A helical minibinder against a cyclodeaminase/cyclohydrolase family protein

An asparagine stands among leucines and alanines on the helical surface of this target, a cyclodeaminase/cyclohydrolase family protein from Bacilli. A two-helix minibinder of 71 residues was modelled against it. Nothing was assayed: all structures and effects on binding were computed.

Target: MHAESARLQESLLAAIDKDTEAFNLVSAVFDMPKETEEDKAARREAMQNALKEATKSPYGMMEDILAALQTTQKAVGKSNTNAASDLGVAALNLKAGLQGAWLNVLINLSGVKDEAFVADYRSKGEELLQKGCSLADEIYQEILKVV

Starting binder: DRIIAKLSFMFLQLAALSQKRQAAIKKYIEKIEEDDDDDGDDDDEDEKKELRAANAEIRGLAEALESMLKQ

The binder's first helix ran past the target's N93 and N104 toward F30, while its second lay against F23, I16 and L13. Each mutant was made from the incumbent, the best design so far, and compared with it. Swaps always refer to the binder.

The R2I, K48L, R52L mutant showed unchanged predicted binding. Position 2 traded its salt bridge with target D86 for a backbone hydrogen bond, and position 48 lost both target F30 and its bridge to D31. Neither new leucine held a steady contact. Small packing gains elsewhere may have compensated.

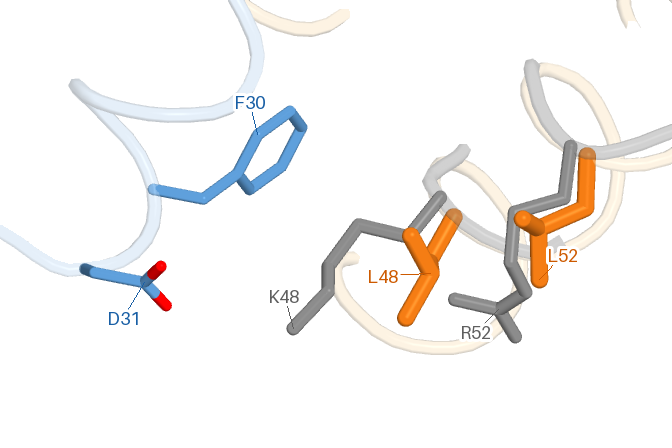
K48L and R52L near target F30 and D31, with old side chains gray, new ones orange and target residues blue. Only one of the repeated predictions is pictured each time, with dashes for its possible hydrogen bonds; the discussion ignores those that don't recur across predictions.

For K26V, computed binding was steady. Valine rested against target I107 as lysine had, suggesting that this first-helix contact needed no charge.

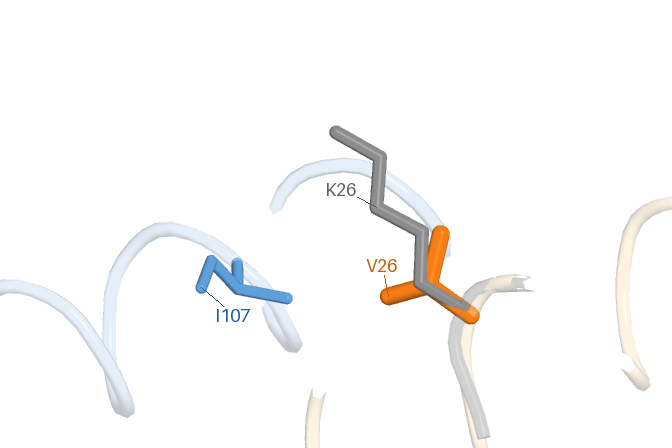
K26V beside target I107.

F9S with I32D likely made the binder neither tighter nor looser. Serine, like phenylalanine, only grazed target N93. Late in the first helix, the aspartate exchanged packing against target M47 for a salt bridge with R43, possibly an even trade.

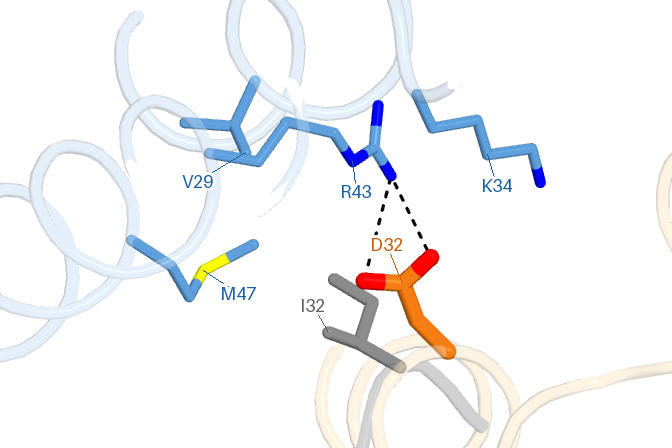
I32D with target V29, K34, R43 and M47.

The D1S, L12N, Q22D mutant showed better predicted binding and became the incumbent. At the amino terminus, serine gave up aspartate's contacts with target S79 and A83, while position 22 kept target N104 and N108. Leucine at 12 had leaned on target A96; asparagine instead packed and hydrogen-bonded with N93, as binder S8 lost its own bond there. Pairing two amides plausibly helped, though the swaps were not separated.

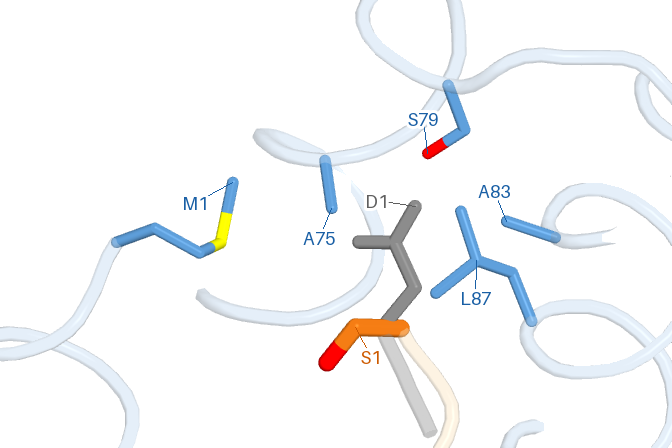
D1S with target M1, A75, S79, A83 and L87.

For F9V, modelled binding held level. The smaller side chain largely withdrew from target N93, so the ring's contact there apparently counted for little.

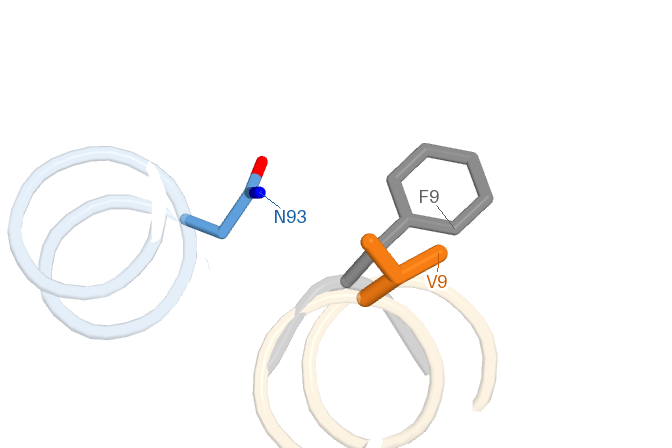
F9V beside target N93.

L51Q likely left the binder as tight as the incumbent. This second-helix leucine had touched target F23 and F30, whereas glutamine kept only F23. Hydrogen bonds also disappeared along the first helix, and some packing appeared. The contacts did not clearly explain the tolerance.

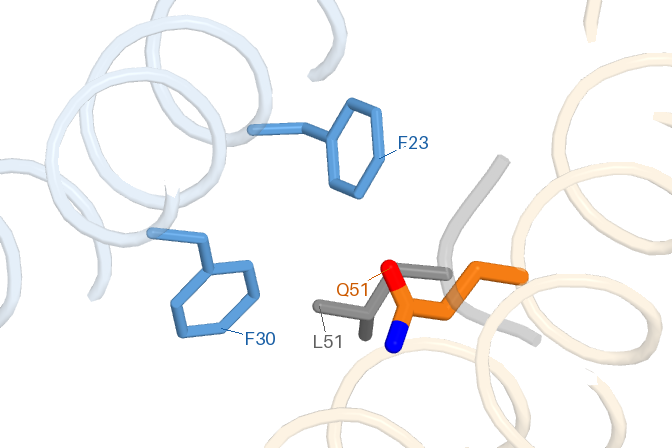
L51Q with target F23 and F30.

The I4L, L65V mutant showed no change in predicted binding. Position 4 shifted from target L8 and L87 to T71, and valine on the second helix still reached target L12 and L13. Both swaps conserved aliphatic character, which may have sufficed.

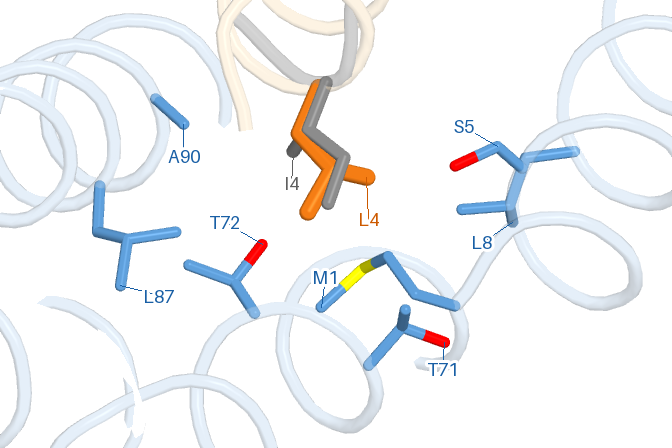
I4L among target residues including L8, T71 and L87.

For S1E, L14Q and E47H together, computed binding was lower. Position 1 still only brushed target D86 and L87, and the histidine settled against target F30. Leucine at 14 had occupied a nonpolar patch of target A15, I16 and M61. Glutamine kept the latter two, added L12 and hydrogen-bonded to D19, but burying an amide there may have cost more than the bond repaid. No swap was tested alone.

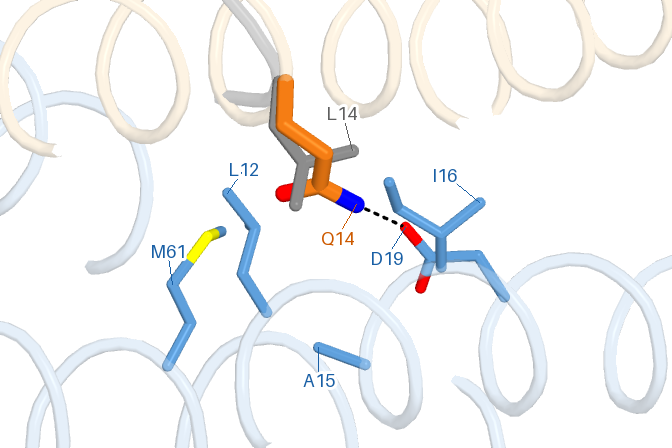
L14Q with target L12, A15, I16, D19 and M61.

L7I likely made a tighter binder, and this mutant became the incumbent. Isoleucine lay against target L8 and Q9 just as leucine had, and farther along the helix binder N12 gained target G97. The branched isomer may have seated the helix better, though the contacts offered little explanation.

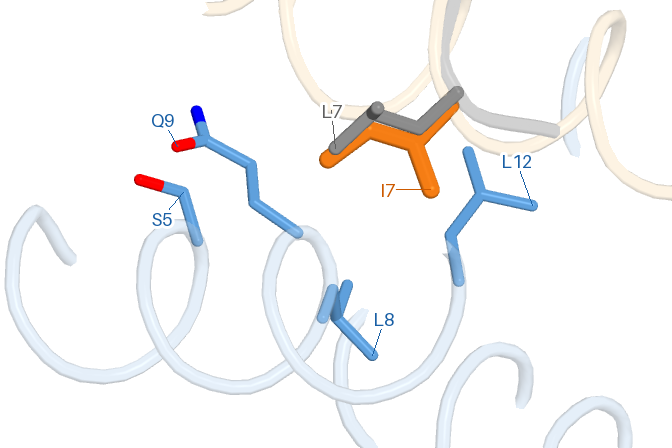
L7I with target S5, L8, Q9 and L12.

The F9Y, F11W, R21K mutant showed about the same predicted binding. Tyrosine stayed against target N93, and lysine preserved the salt bridge to target D19 while losing F23. Tryptophan kept phenylalanine's partners, including target L12, I65 and L94, and added A15 and M61. That largely hydrophobic pocket seemed to have room for a bigger ring, without net benefit in this combination.

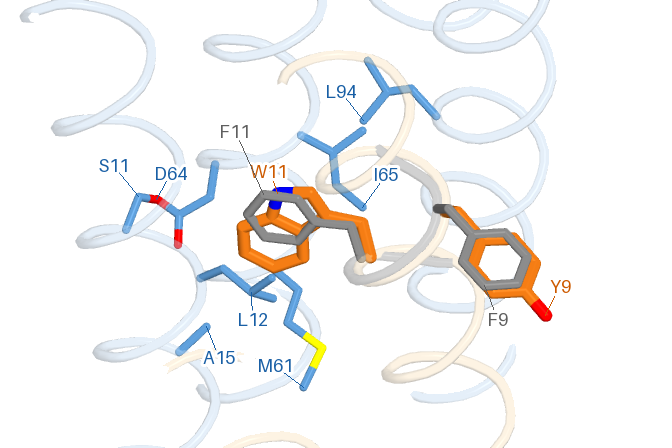
F11W and F9Y, with target residues including L12, M61, I65 and L94.

For N12D with A15T, modelled binding was much lower. Aspartate lost the hydrogen bond to target N93 and scarcely met A96 or G97. Unlike asparagine, it cannot donate a side-chain hydrogen bond, and its charge is costly to bury. Threonine added target M61 and A101, but may have crowded the close approach to G97. Either swap could have been responsible.

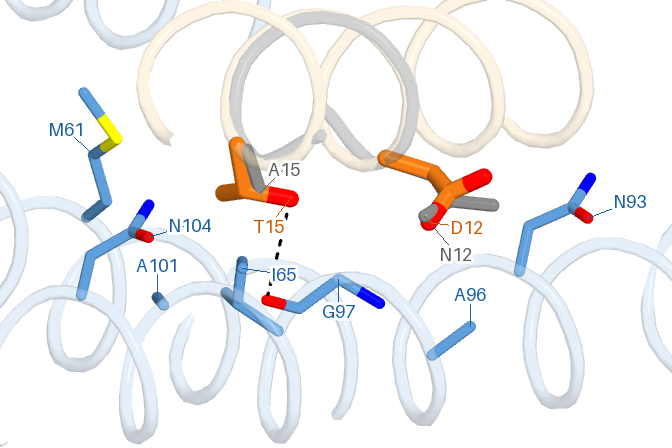
A15T and N12D, with target residues including M61, N93, G97 and A101.

S8A with Q19T likely tightened binding, giving a new incumbent. Alanine kept serine's contacts with target A90 and L94 without bringing a hydroxyl to that nonpolar surface. Glutamine's backbone bond to target N104 gave way to a threonine that bonded to the backbone of G100 and packed against L103 and N104. Binder S18 and D22 also gained bonds to N104, with S18 leaving target D19. Both swaps made chemical sense, and their shares remained unknown.

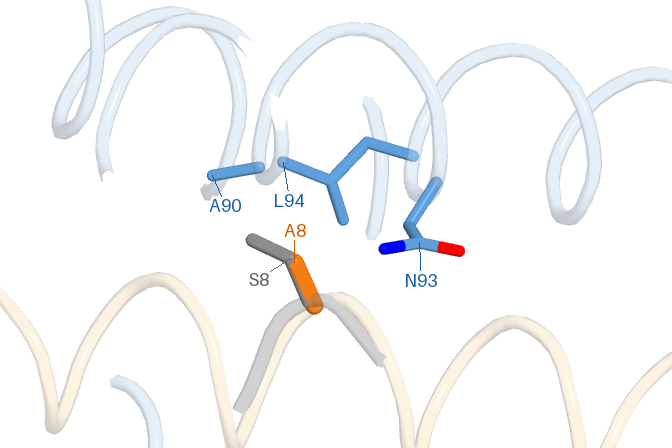
S8A with target A90, N93 and L94.

The S1E, D39E mutant showed far poorer predicted binding. The terminal glutamate added target A83 to the existing L87 contact, while loop position 39 stayed marginal, skimming target K40 instead of E35. Binder S18 and D22 lost their bonds to target N104. That loss may have mattered, but how such distant swaps produced it was unclear.

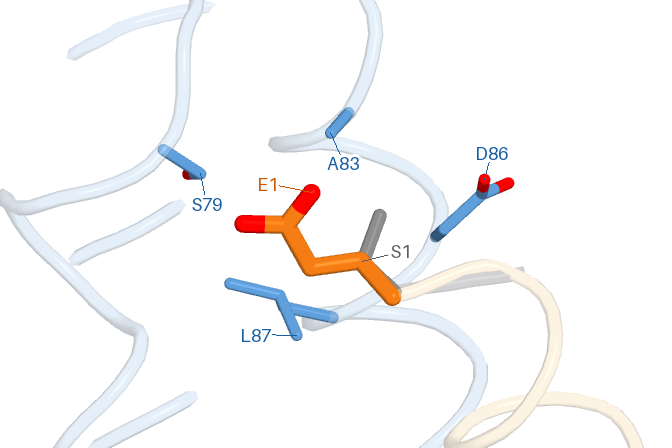
S1E with target S79, A83, D86 and L87.

For N12V, computed binding was lower. Valine still touched target N93 and A96, but lost G97 and could not form the hydrogen bond to N93. This lone swap supported the inference that position 12 needed a neutral amide, since neither a hydrophobe nor the earlier acid had kept that bond.

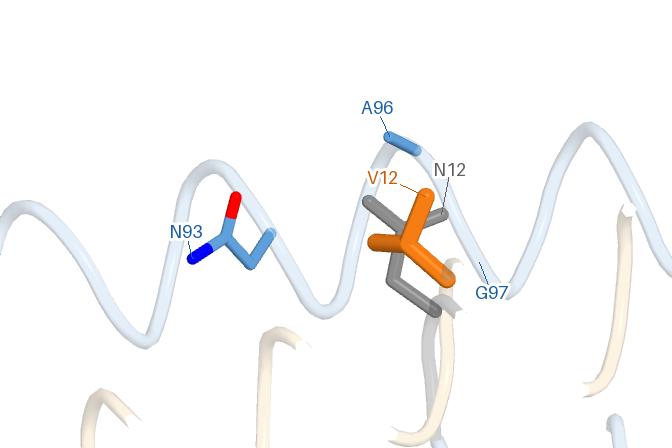
N12V with target N93, A96 and G97.

R2K, M10Y and Y28A together likely made a much looser binder. Position 2 remained barely in reach of target D86, and tyrosine replaced methionine against target L12. Alanine at 28 still met target F30, but offered far less surface than an aromatic ring. That was a plausible cause, although binder N12 also lost target G97 and no swap was isolated.

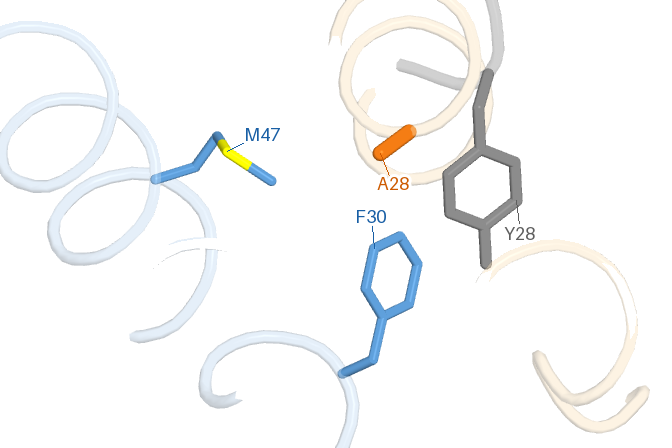
Y28A with target F30 and M47.

The M10Y, I32D, N55Q mutant showed better predicted binding and replaced the incumbent. Tyrosine again lay on target L12, so M10Y was not harmful in every setting. Isoleucine at 32 had hardly reached target R43, whereas aspartate bridged both R43 and K34. On the second helix, the longer glutamine kept target F23 and added a hydrogen bond to T20. These polar pairings may have helped, although I32D had brought no gain earlier alongside F9S.

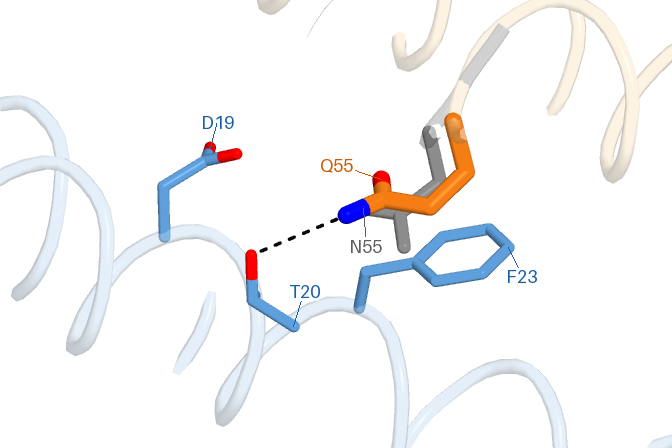
N55Q with target D19, T20 and F23.

This was the best design overall, with a confidently modelled interface and predicted binding far better than at the start. It carried D1S, L7I, S8A, M10Y, L12N, Q19T, Q22D, I32D and N55Q.

Final binder: SRIIAKIAFYFNQLAALSTKRDAAIKKYIEKDEEDDDDDGDDDDEDEKKELRAAQAEIRGLAEALESMLKQ

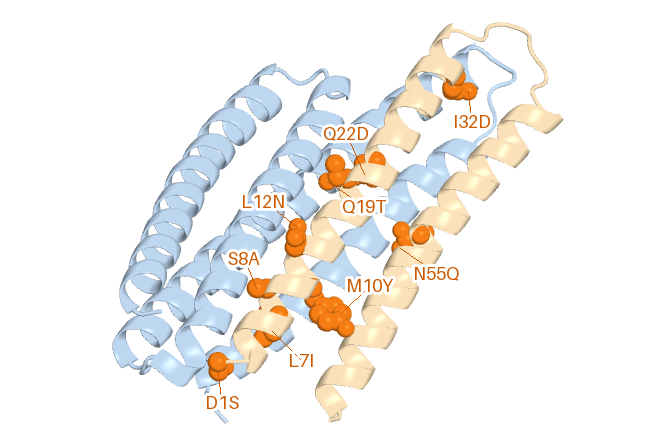
The final complex, with the target pale blue, the binder pale orange and side chains that differ from the start as orange spheres.

The predictions favored a first helix that matched the target's alternating nonpolar and polar patches. Single swaps gave the clearest evidence: isoleucine at binder position 7 against target L8 and Q9, and asparagine at 12 against target N93. The best design also placed an aromatic at 11 by target I65 and L94, leucine at 14 against I16 and M61, alanines at 8 and 15 where the helices came close, and tyrosine at 28 against F30. Its polar contacts came from binder S18, T19 and D22 around target G100, N104 and N108, binder R21 at target D19, binder D32 at target K34 and R43, and binder Q55 at target T20.

Binder positions 9, 26 and 51 tolerated the swaps tried. The predictions disfavored valine at 12 and, less certainly because they came in combinations, aspartate at 12, glutamate at 1, glutamine at 14, threonine at 15 and removal of the ring at 28.